# Mutating a minibinder against ureidoglycolate hydrolase

The target is a bacterial ureidoglycolate hydrolase.

Target sequence: MPKMTTQPAGTGRHVTVHATRLTAEAFQPYGRVISTARADLTRKDGDFTARLHVSHRVPAVIENINRHMDHSQLFIPLGGAPVVIVVAPPDQPMDGFDPSTIVAFVADGTQAFTFDAGTWHIEPRALVSDTCNLINVQTRGYERHTELIRFAEHHVNVALTIDVAGL

Starting binder: HKVKLVRVVIVVYEKDGEEWYMLVEIYKDEDGKYWAKTRTINDADEIEDVIEEYAAIKDISDKDNN

Predicted starting complex, target first:
Amino acid sequence: MPKMTTQPAGTGRHVTVHATRLTAEAFQPYGRVISTARADLTRKDGDFTARLHVSHRVPAVIENINRHMDHSQLFIPLGGAPVVIVVAPPDQPMDGFDPSTIVAFVADGTQAFTFDAGTWHIEPRALVSDTCNLINVQTRGYERHTELIRFAEHHVNVALTIDVAGL
Amino acid sequence: HKVKLVRVVIVVYEKDGEEWYMLVEIYKDEDGKYWAKTRTINDADEIEDVIEEYAAIKDISDKDNN
């Protein structure tokens, strides 16, 4: 199991992540907001495929986070439904990951976006409805190079707070 | 039944030293349901023609949002 940077606080650590509106500038450390028809992706190996992804309502507690070191990834929201994006910087190591680096964004459903290779993320989650649809573009066989952190195994609780009034 | 092309994203990536393009075309039907199809192009002349065509379609679709 990877080690995580934590501080003793009784039986565990609680981290609260506050979501803000997605902008290209704020998102720059993690990936690109796609404002044209062109999305530049990178990969080391494998062919890109596009698949329909059904996403579920964002939970109040984020259970895990992962990254793909060998390719970037594109999501295209369908139907205008807003989604929640949860990321951490790609320079965070698997061993010694600091959960206080987790940030979250709300995309208004009109914005496609990419994750750079190595960006920690969860699948984008529906903000309003029980489900929403996205197109997910990533390499076939991505599982071979996925790094995953499960927060419960490290006695870390990651809670997500979304201020919809600012949207 | 009618479908309307509402978005195109052109994914650009490098494969074996060449630039490849995967077009992701997103459609909306009369019931408001979305679907997508893809195709891959690595011919530079073909992709230039497609980009110009899709740019015009995107502008029209953005203006026709009701």

Nothing here has been measured: every structure and every effect on binding is a computer prediction.

## Trial 1: R7P and I10R

Together, R7P and I10R are predicted to weaken binding greatly. In the starting binder's first strand, Arg7 rests against target Ile76 and hydrogen-bonds to the backbone of target Thr110, while Ile10 forms backbone hydrogen bonds with target Ala37 and Ala39.

The variant cannot be placed reliably on the target. Proline lacks a backbone NH and fits poorly in a strand, making it a plausible cause, though the two mutations cannot be separated. The starting design remains the current lead.

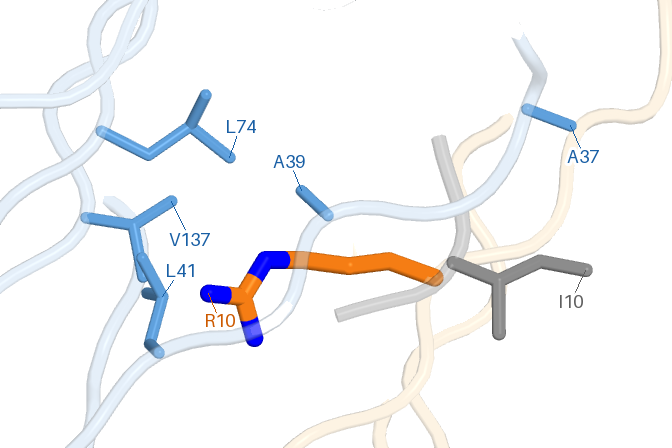
I10R overlaid on the earlier pose near target Ala37, Ala39 and Leu41, with the old side chain in gray, the new one in orange and target residues in blue. Here and below, any dashes link polar atoms that lie close in one sampled model; the text goes by what most predictions agree on, which may be fewer bonds.

## Trial 2: V11L and I26F

V11L with I26F is predicted to be very damaging. Binder Leu11 keeps valine's contact with target Leu41 and adds Val137. On the binder's second strand, Phe26 trades isoleucine's partners, target Ile76 and Leu78, for Ala50 and Ile135.

Elsewhere, binder Arg7, Met22 and Tyr34 lose target Thr110, Val137 and Gly79, respectively. The reshaped side chains may disturb the surrounding fit even though both remain hydrophobic.

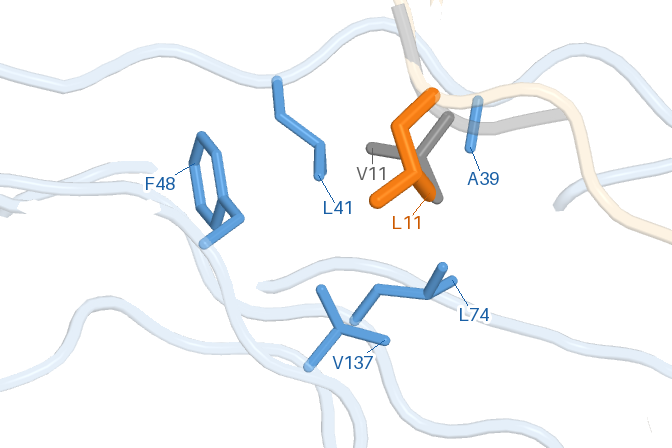
V11L among target Leu41, Phe48, Leu74 and Val137.

## Trial 3: V12R and M22F

Combining V12R and M22F is predicted to weaken binding sharply. In the current lead, Val12 lies against target Arg38 and pairs its backbone with target Ala39 and Leu41. Binder Met22 touches target Phe48 and Val137.

No dependable complex emerges for the variant. Arginine could be repelled by target Arg38, and a rigid phenyl ring might not fit where flexible methionine does.

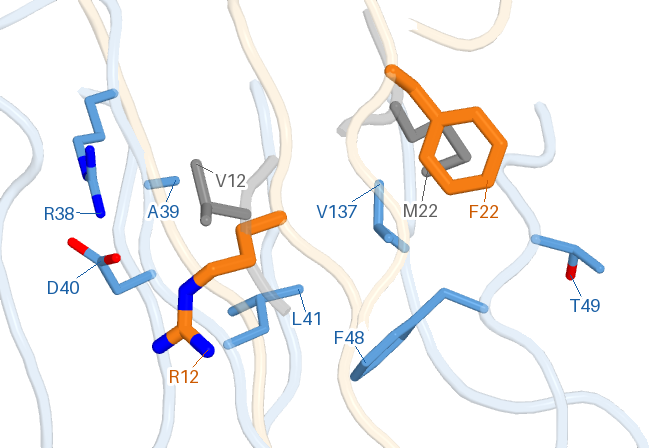
V12R and M22F overlaid on the earlier pose, with target Arg38, Phe48 and Val137.

## Trial 4: E25V and E52K

E25V and E52K are predicted to strengthen binding, and both enter the current lead. Neither binder position, 25 in the second strand or 52 in the helix, makes lasting contact with the target before or after.

The interface adjusts elsewhere: binder Val24 gains target Ala50, and binder Tyr34 packs against target Asn133 instead of Gly79. Binder Met22 loses target Val137, and binder Ala36 eases away from target Ile135. These shifts do not clearly explain the gain. Valine's preference for strands could help, as could the reduced negative charge.

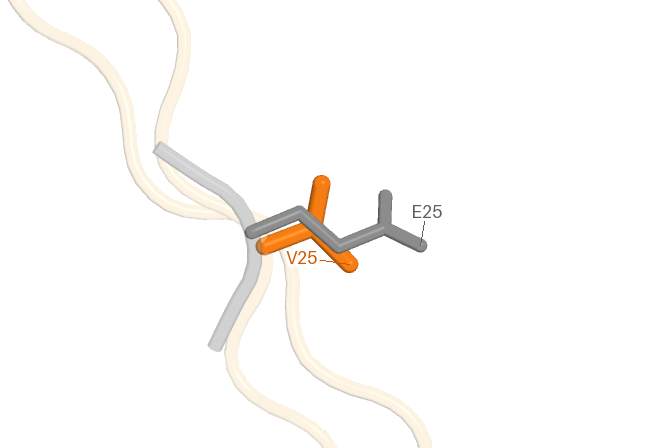
E25V, with no target residue near enough to draw.

## Trial 5: R7V and K15Y

R7V plus K15Y is predicted to be tolerated, with no real gain, so the current lead stands. Binder Val7 gives up arginine's contact with target Ile76. Binder Tyr15 still leans on target Arg43 but cannot make lysine's salt bridge to target Asp47. Neither lost interaction appears essential, at least in this combination.

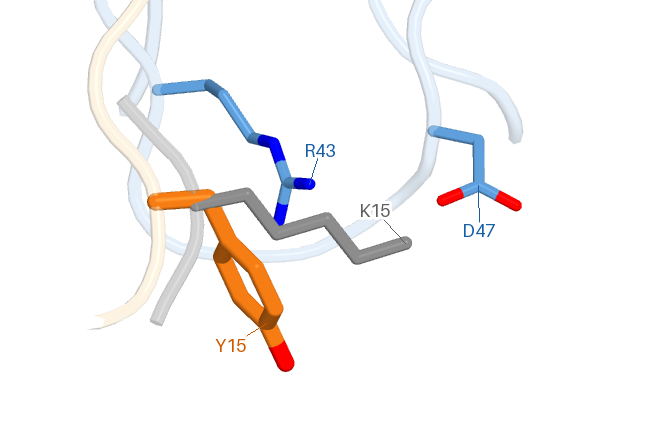
K15Y beside target Arg43 and Asp47.

## Trial 6: I26L and Y34A

The pair I26L and Y34A is predicted to be severely damaging. Binder Ile26 spans target Ile76, Leu78 and Ile135, whereas leucine reaches only Leu78. Binder Tyr34 covers target Leu78 and Asn133 and hydrogen-bonds to the backbone of Gly79, whereas alanine merely grazes Leu78.

Binder Val24 also moves from target Ala50 to Ile76, and binder Arg7 gains a hydrogen bond to the backbone of target Ile34. Thinner coverage of this largely hydrophobic patch probably outweighs those new interactions.

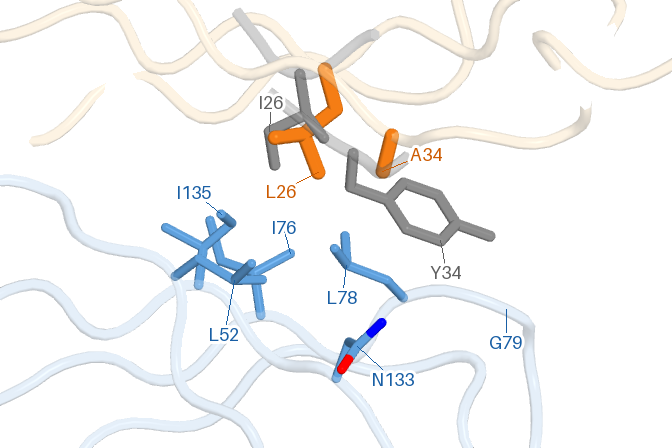
I26L and Y34A with target Ile76, Leu78, Gly79, Asn133 and Ile135.

## Trial 7: V12Y and T38V

V12Y and T38V are predicted to weaken binding by a wide margin. In the current lead, Val12 sits against target Arg38 within the paired backbone, while the binder's Thr38 only brushes target Ala50.

The variant's position on the target is uncertain. A large ring at binder position 12 may crowd the strand pairing, though losing the threonine hydroxyl could also matter.

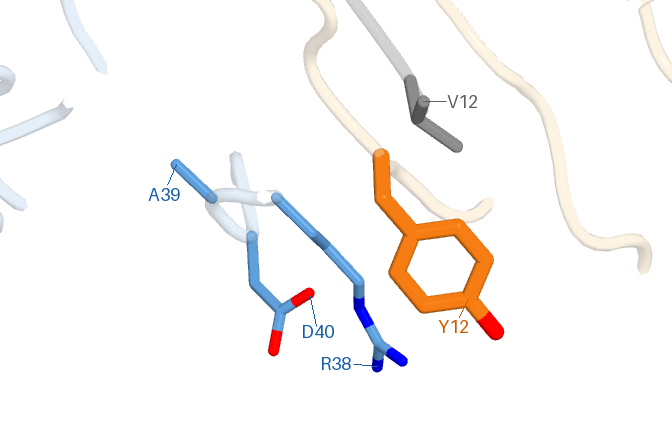
V12Y next to target Arg38, Ala39 and Asp40.

## Trial 8: I10K and Y13R

Introducing I10K and Y13R is predicted to be highly damaging. Binder Ile10 engages target Ala37 and Ala39 through its backbone, while binder Tyr13 lies against target Arg43 and Phe48.

The model finds no convincing bound arrangement. Arginine at binder position 13 removes an aromatic ring and would bring positive charge close to target Arg43, a likely mismatch. The lysine may contribute too.

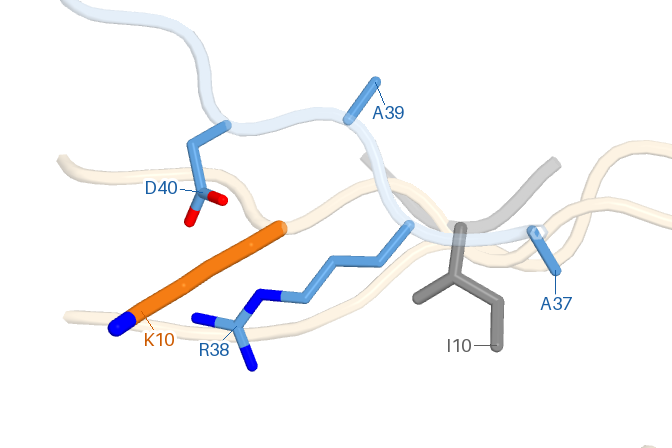
I10K overlaid on the earlier pose, alongside target Ala37 through Asp40.

## Trial 9: R7G and Y13N

R7G with Y13N is predicted to weaken binding drastically. The mutations remove the side chains that meet target Ile76 (binder Arg7) and target Arg43 and Phe48 (binder Tyr13), and no reliable complex results.

Asparagine offers little of tyrosine's broad packing surface. Since valine is tolerated at binder position 7 in trial 5, any harm from glycine more likely reflects a floppier strand than the missing arginine.

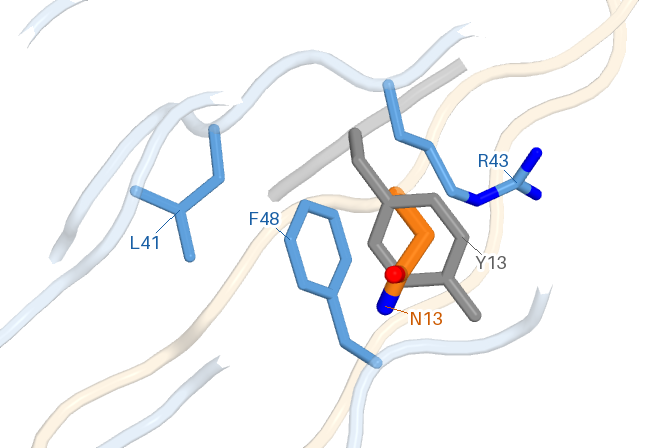
Y13N with target Leu41, Arg43 and Phe48.

## Trial 10: V12W and Y13I

V12W and Y13I are predicted to be very damaging as a pair. Binder Val12 and Tyr13 originally contact target Arg38, Arg43 and Phe48, but the replacements cannot be positioned with any certainty.

Tryptophan may be too bulky beside target Arg38. Isoleucine, though hydrophobic, may lack the reach and flat face needed against target Arg43 and Phe48.

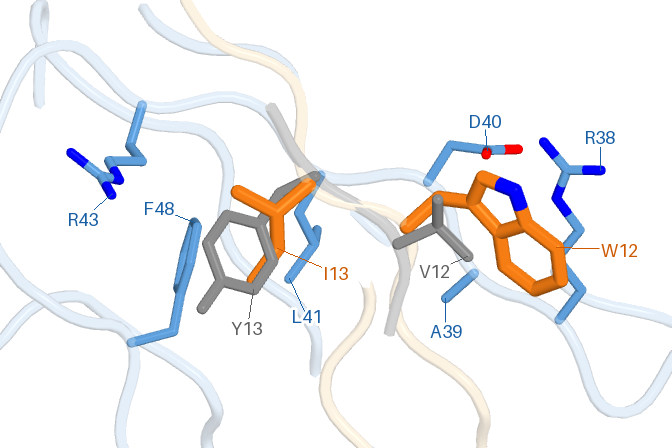
V12W and Y13I near target Arg38, Leu41, Arg43 and Phe48.

## Trial 11: I10Q and V11I

I10Q and V11I are predicted to leave binding essentially unchanged and are not carried forward. Binder Gln10 preserves the hydrogen bonds to target Ala37 and Ala39, as makes sense for bonds formed by the backbone.

Binder Ile11 keeps target Leu41 and extends to Leu74 and Val137, while binder Met22 picks up target Thr49. There seems to be room for isoleucine's extra carbon, but added contact does not guarantee a better design.

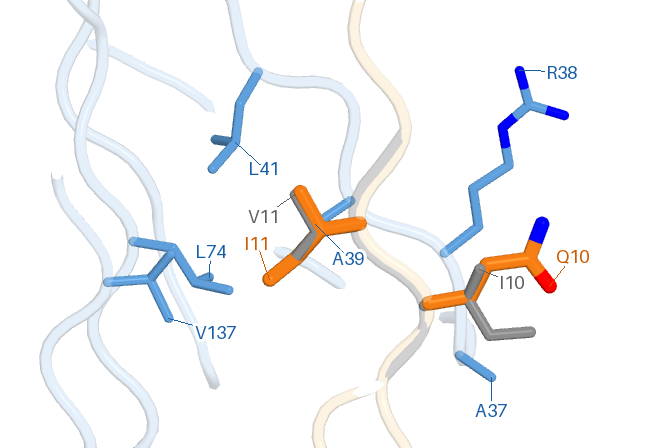
I10Q and V11I with target Ala37, Ala39, Leu41, Leu74 and Val137.

## Trial 12: I10F and Y34L

I10F together with Y34L is predicted to weaken binding. Binder Phe10 retains the backbone pairing with target Ala37 and Ala39. Binder Leu34 still touches target Leu78 but loses tyrosine's contact with Asn133 and its hydrogen bond to Gly79.

Binder Met22 gains target Thr49 and Val137, and binder Ala36 gains target Ile135, while binder Val24 leaves target Ala50. The missing tyrosine is the likelier cause, since leucine reproduces only part of its role.

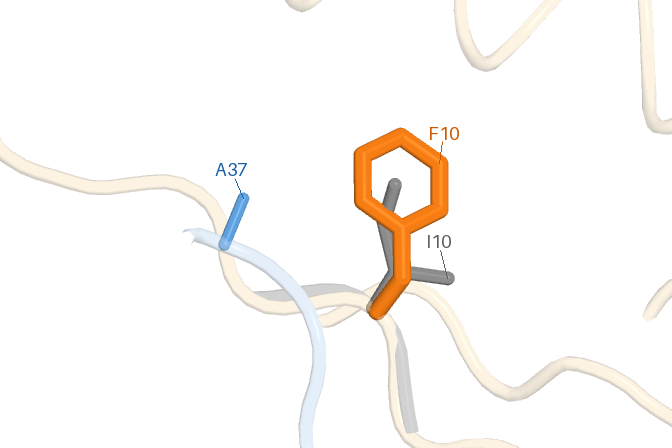
I10F beside target Ala37.

## Trial 13: I10S and A36V

I10S and A36V are predicted to be advantageous, and both join E25V and E52K in the current lead. Binder Ser10 maintains the backbone bonds to target Ala37 and Ala39. On the binder's third strand, where Ala36 scarcely reaches target Ile135, valine settles against both Ile135 and Arg51.

Binder Met22 also gains target Thr49, and binder Tyr34 gains target Leu52. Valine plausibly fills a gap while suiting the strand, although serine may share the credit.

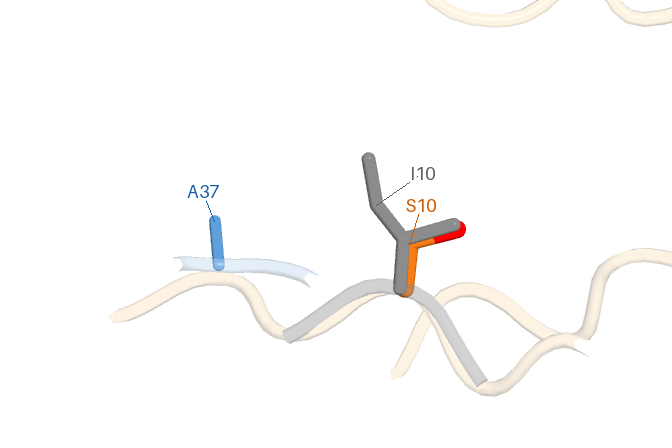
I10S beside target Ala37.

## Trial 14: V9L and V12A

V9L plus V12A is predicted to be tolerated, without displacing the current lead. Binder Leu9 keeps valine's contact with target Ile76 and adds Ala37, Arg38 and Leu74. Binder Ala12 retains both the contact with target Arg38 and the backbone pairing, so a small residue appears acceptable there.

Binder Glu19, however, comes close to target Asp40. Repulsion between these negative charges might offset the added packing.

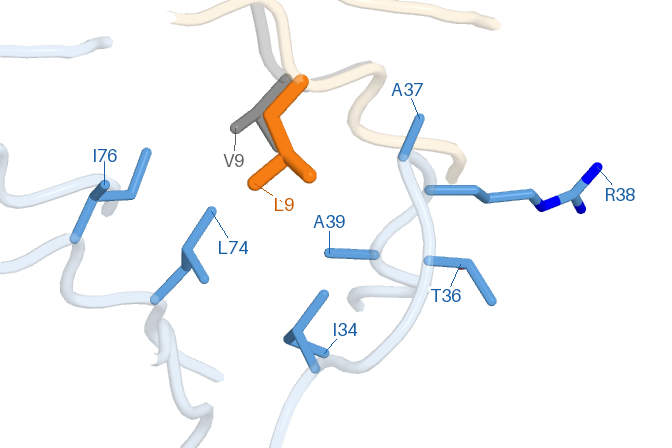
V9L among target Ala37, Arg38, Leu74 and Ile76.

## Trial 15: V12P and M22Q

V12P and M22Q are predicted to weaken binding severely. In the current lead, Val12 pairs with the backbone of target Ala39 and Leu41, and Met22 rests on target Phe48 and Thr49.

The variant has no trustworthy placement. Proline cannot donate a backbone hydrogen bond and probably interrupts the pairing, while polar glutamine may be a poor partner for target Phe48.

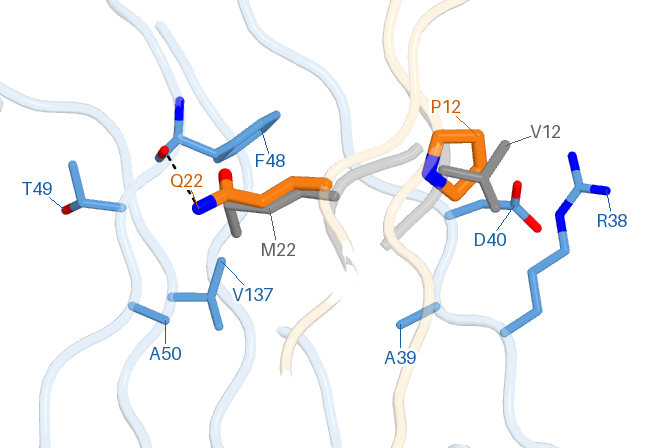
V12P and M22Q with target Arg38, Ala39, Phe48 and Thr49.

## Trial 16: S10Q and Y13D

S10Q with Y13D is predicted to be strongly damaging. Binder Asp13 forms a salt bridge with target Arg43 in place of tyrosine's packing against Arg43 and Phe48, and the binder shifts. Its position 10 now pairs with target Ala39 and Leu41 instead of Ala37 and Ala39, and both touches and hydrogen-bonds to Arg38.

Binder Arg7 and Val8 find new partners in target Thr36 and Ala37, but binder Val9, Val11 and Val12 lose target Ile76, Leu41 and Arg38, respectively. Because Gln10 is tolerated in trial 11, aspartate is the likelier reason the strand slips.

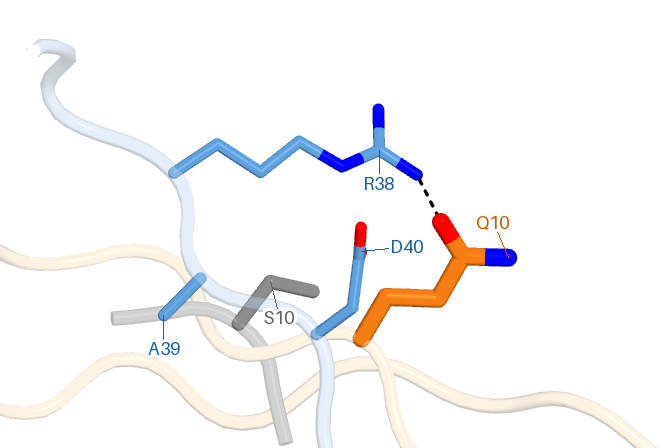
S10Q near target Arg38, Ala39 and Asp40, with the old binder overlaid on the new pose.

## The final design

The best design comes from trial 13 and carries I10S, E25V, A36V and E52K. It is predicted to bind far better than the starting design, with a confidently modelled interface.

Final binder: HKVKLVRVVSVVYEKDGEEWYMLVVIYKDEDGKYWVKTRTINDADEIEDVIKEYAAIKDISDKDNN

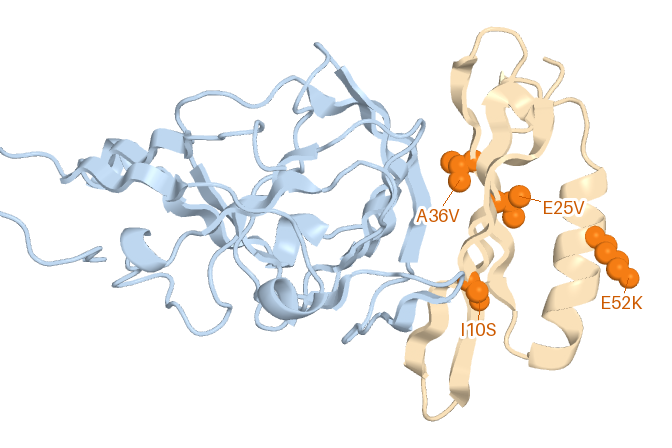
The final complex, with the target in pale blue, the binder in pale orange and side chains that differ from the start as orange spheres.

## What this target wants from a binder

The predictions favor a binder strand whose backbone at positions 10 and 12 pairs with target Ala37, Ala39 and Leu41. Binder position 10 accepts isoleucine, glutamine or serine, while position 12 does best with compact valine or alanine. Aliphatic residues at binder positions 9 and 11 cover target Ile76 and Leu41. Binder Tyr13 lies against target Arg43 and Phe48, with binder Met22 also meeting Phe48.

Over the target patch formed by Ile76, Leu78 and Ile135, the favored binder residues are Ile26, Tyr34 and Val36, with the tyrosine adding a hydrogen bond to target Gly79. Binder Arg7 and Lys15 look replaceable, and Val25 and Lys52 together appear to help from outside the interface.

Every mutation is tested with a partner, so preferences at single positions remain inferences. With that caution, the predictions argue against proline or glycine in the binder's first strand, bulky residues at its position 12, and the tested replacements of its Tyr13, Met22, Ile26 and Tyr34.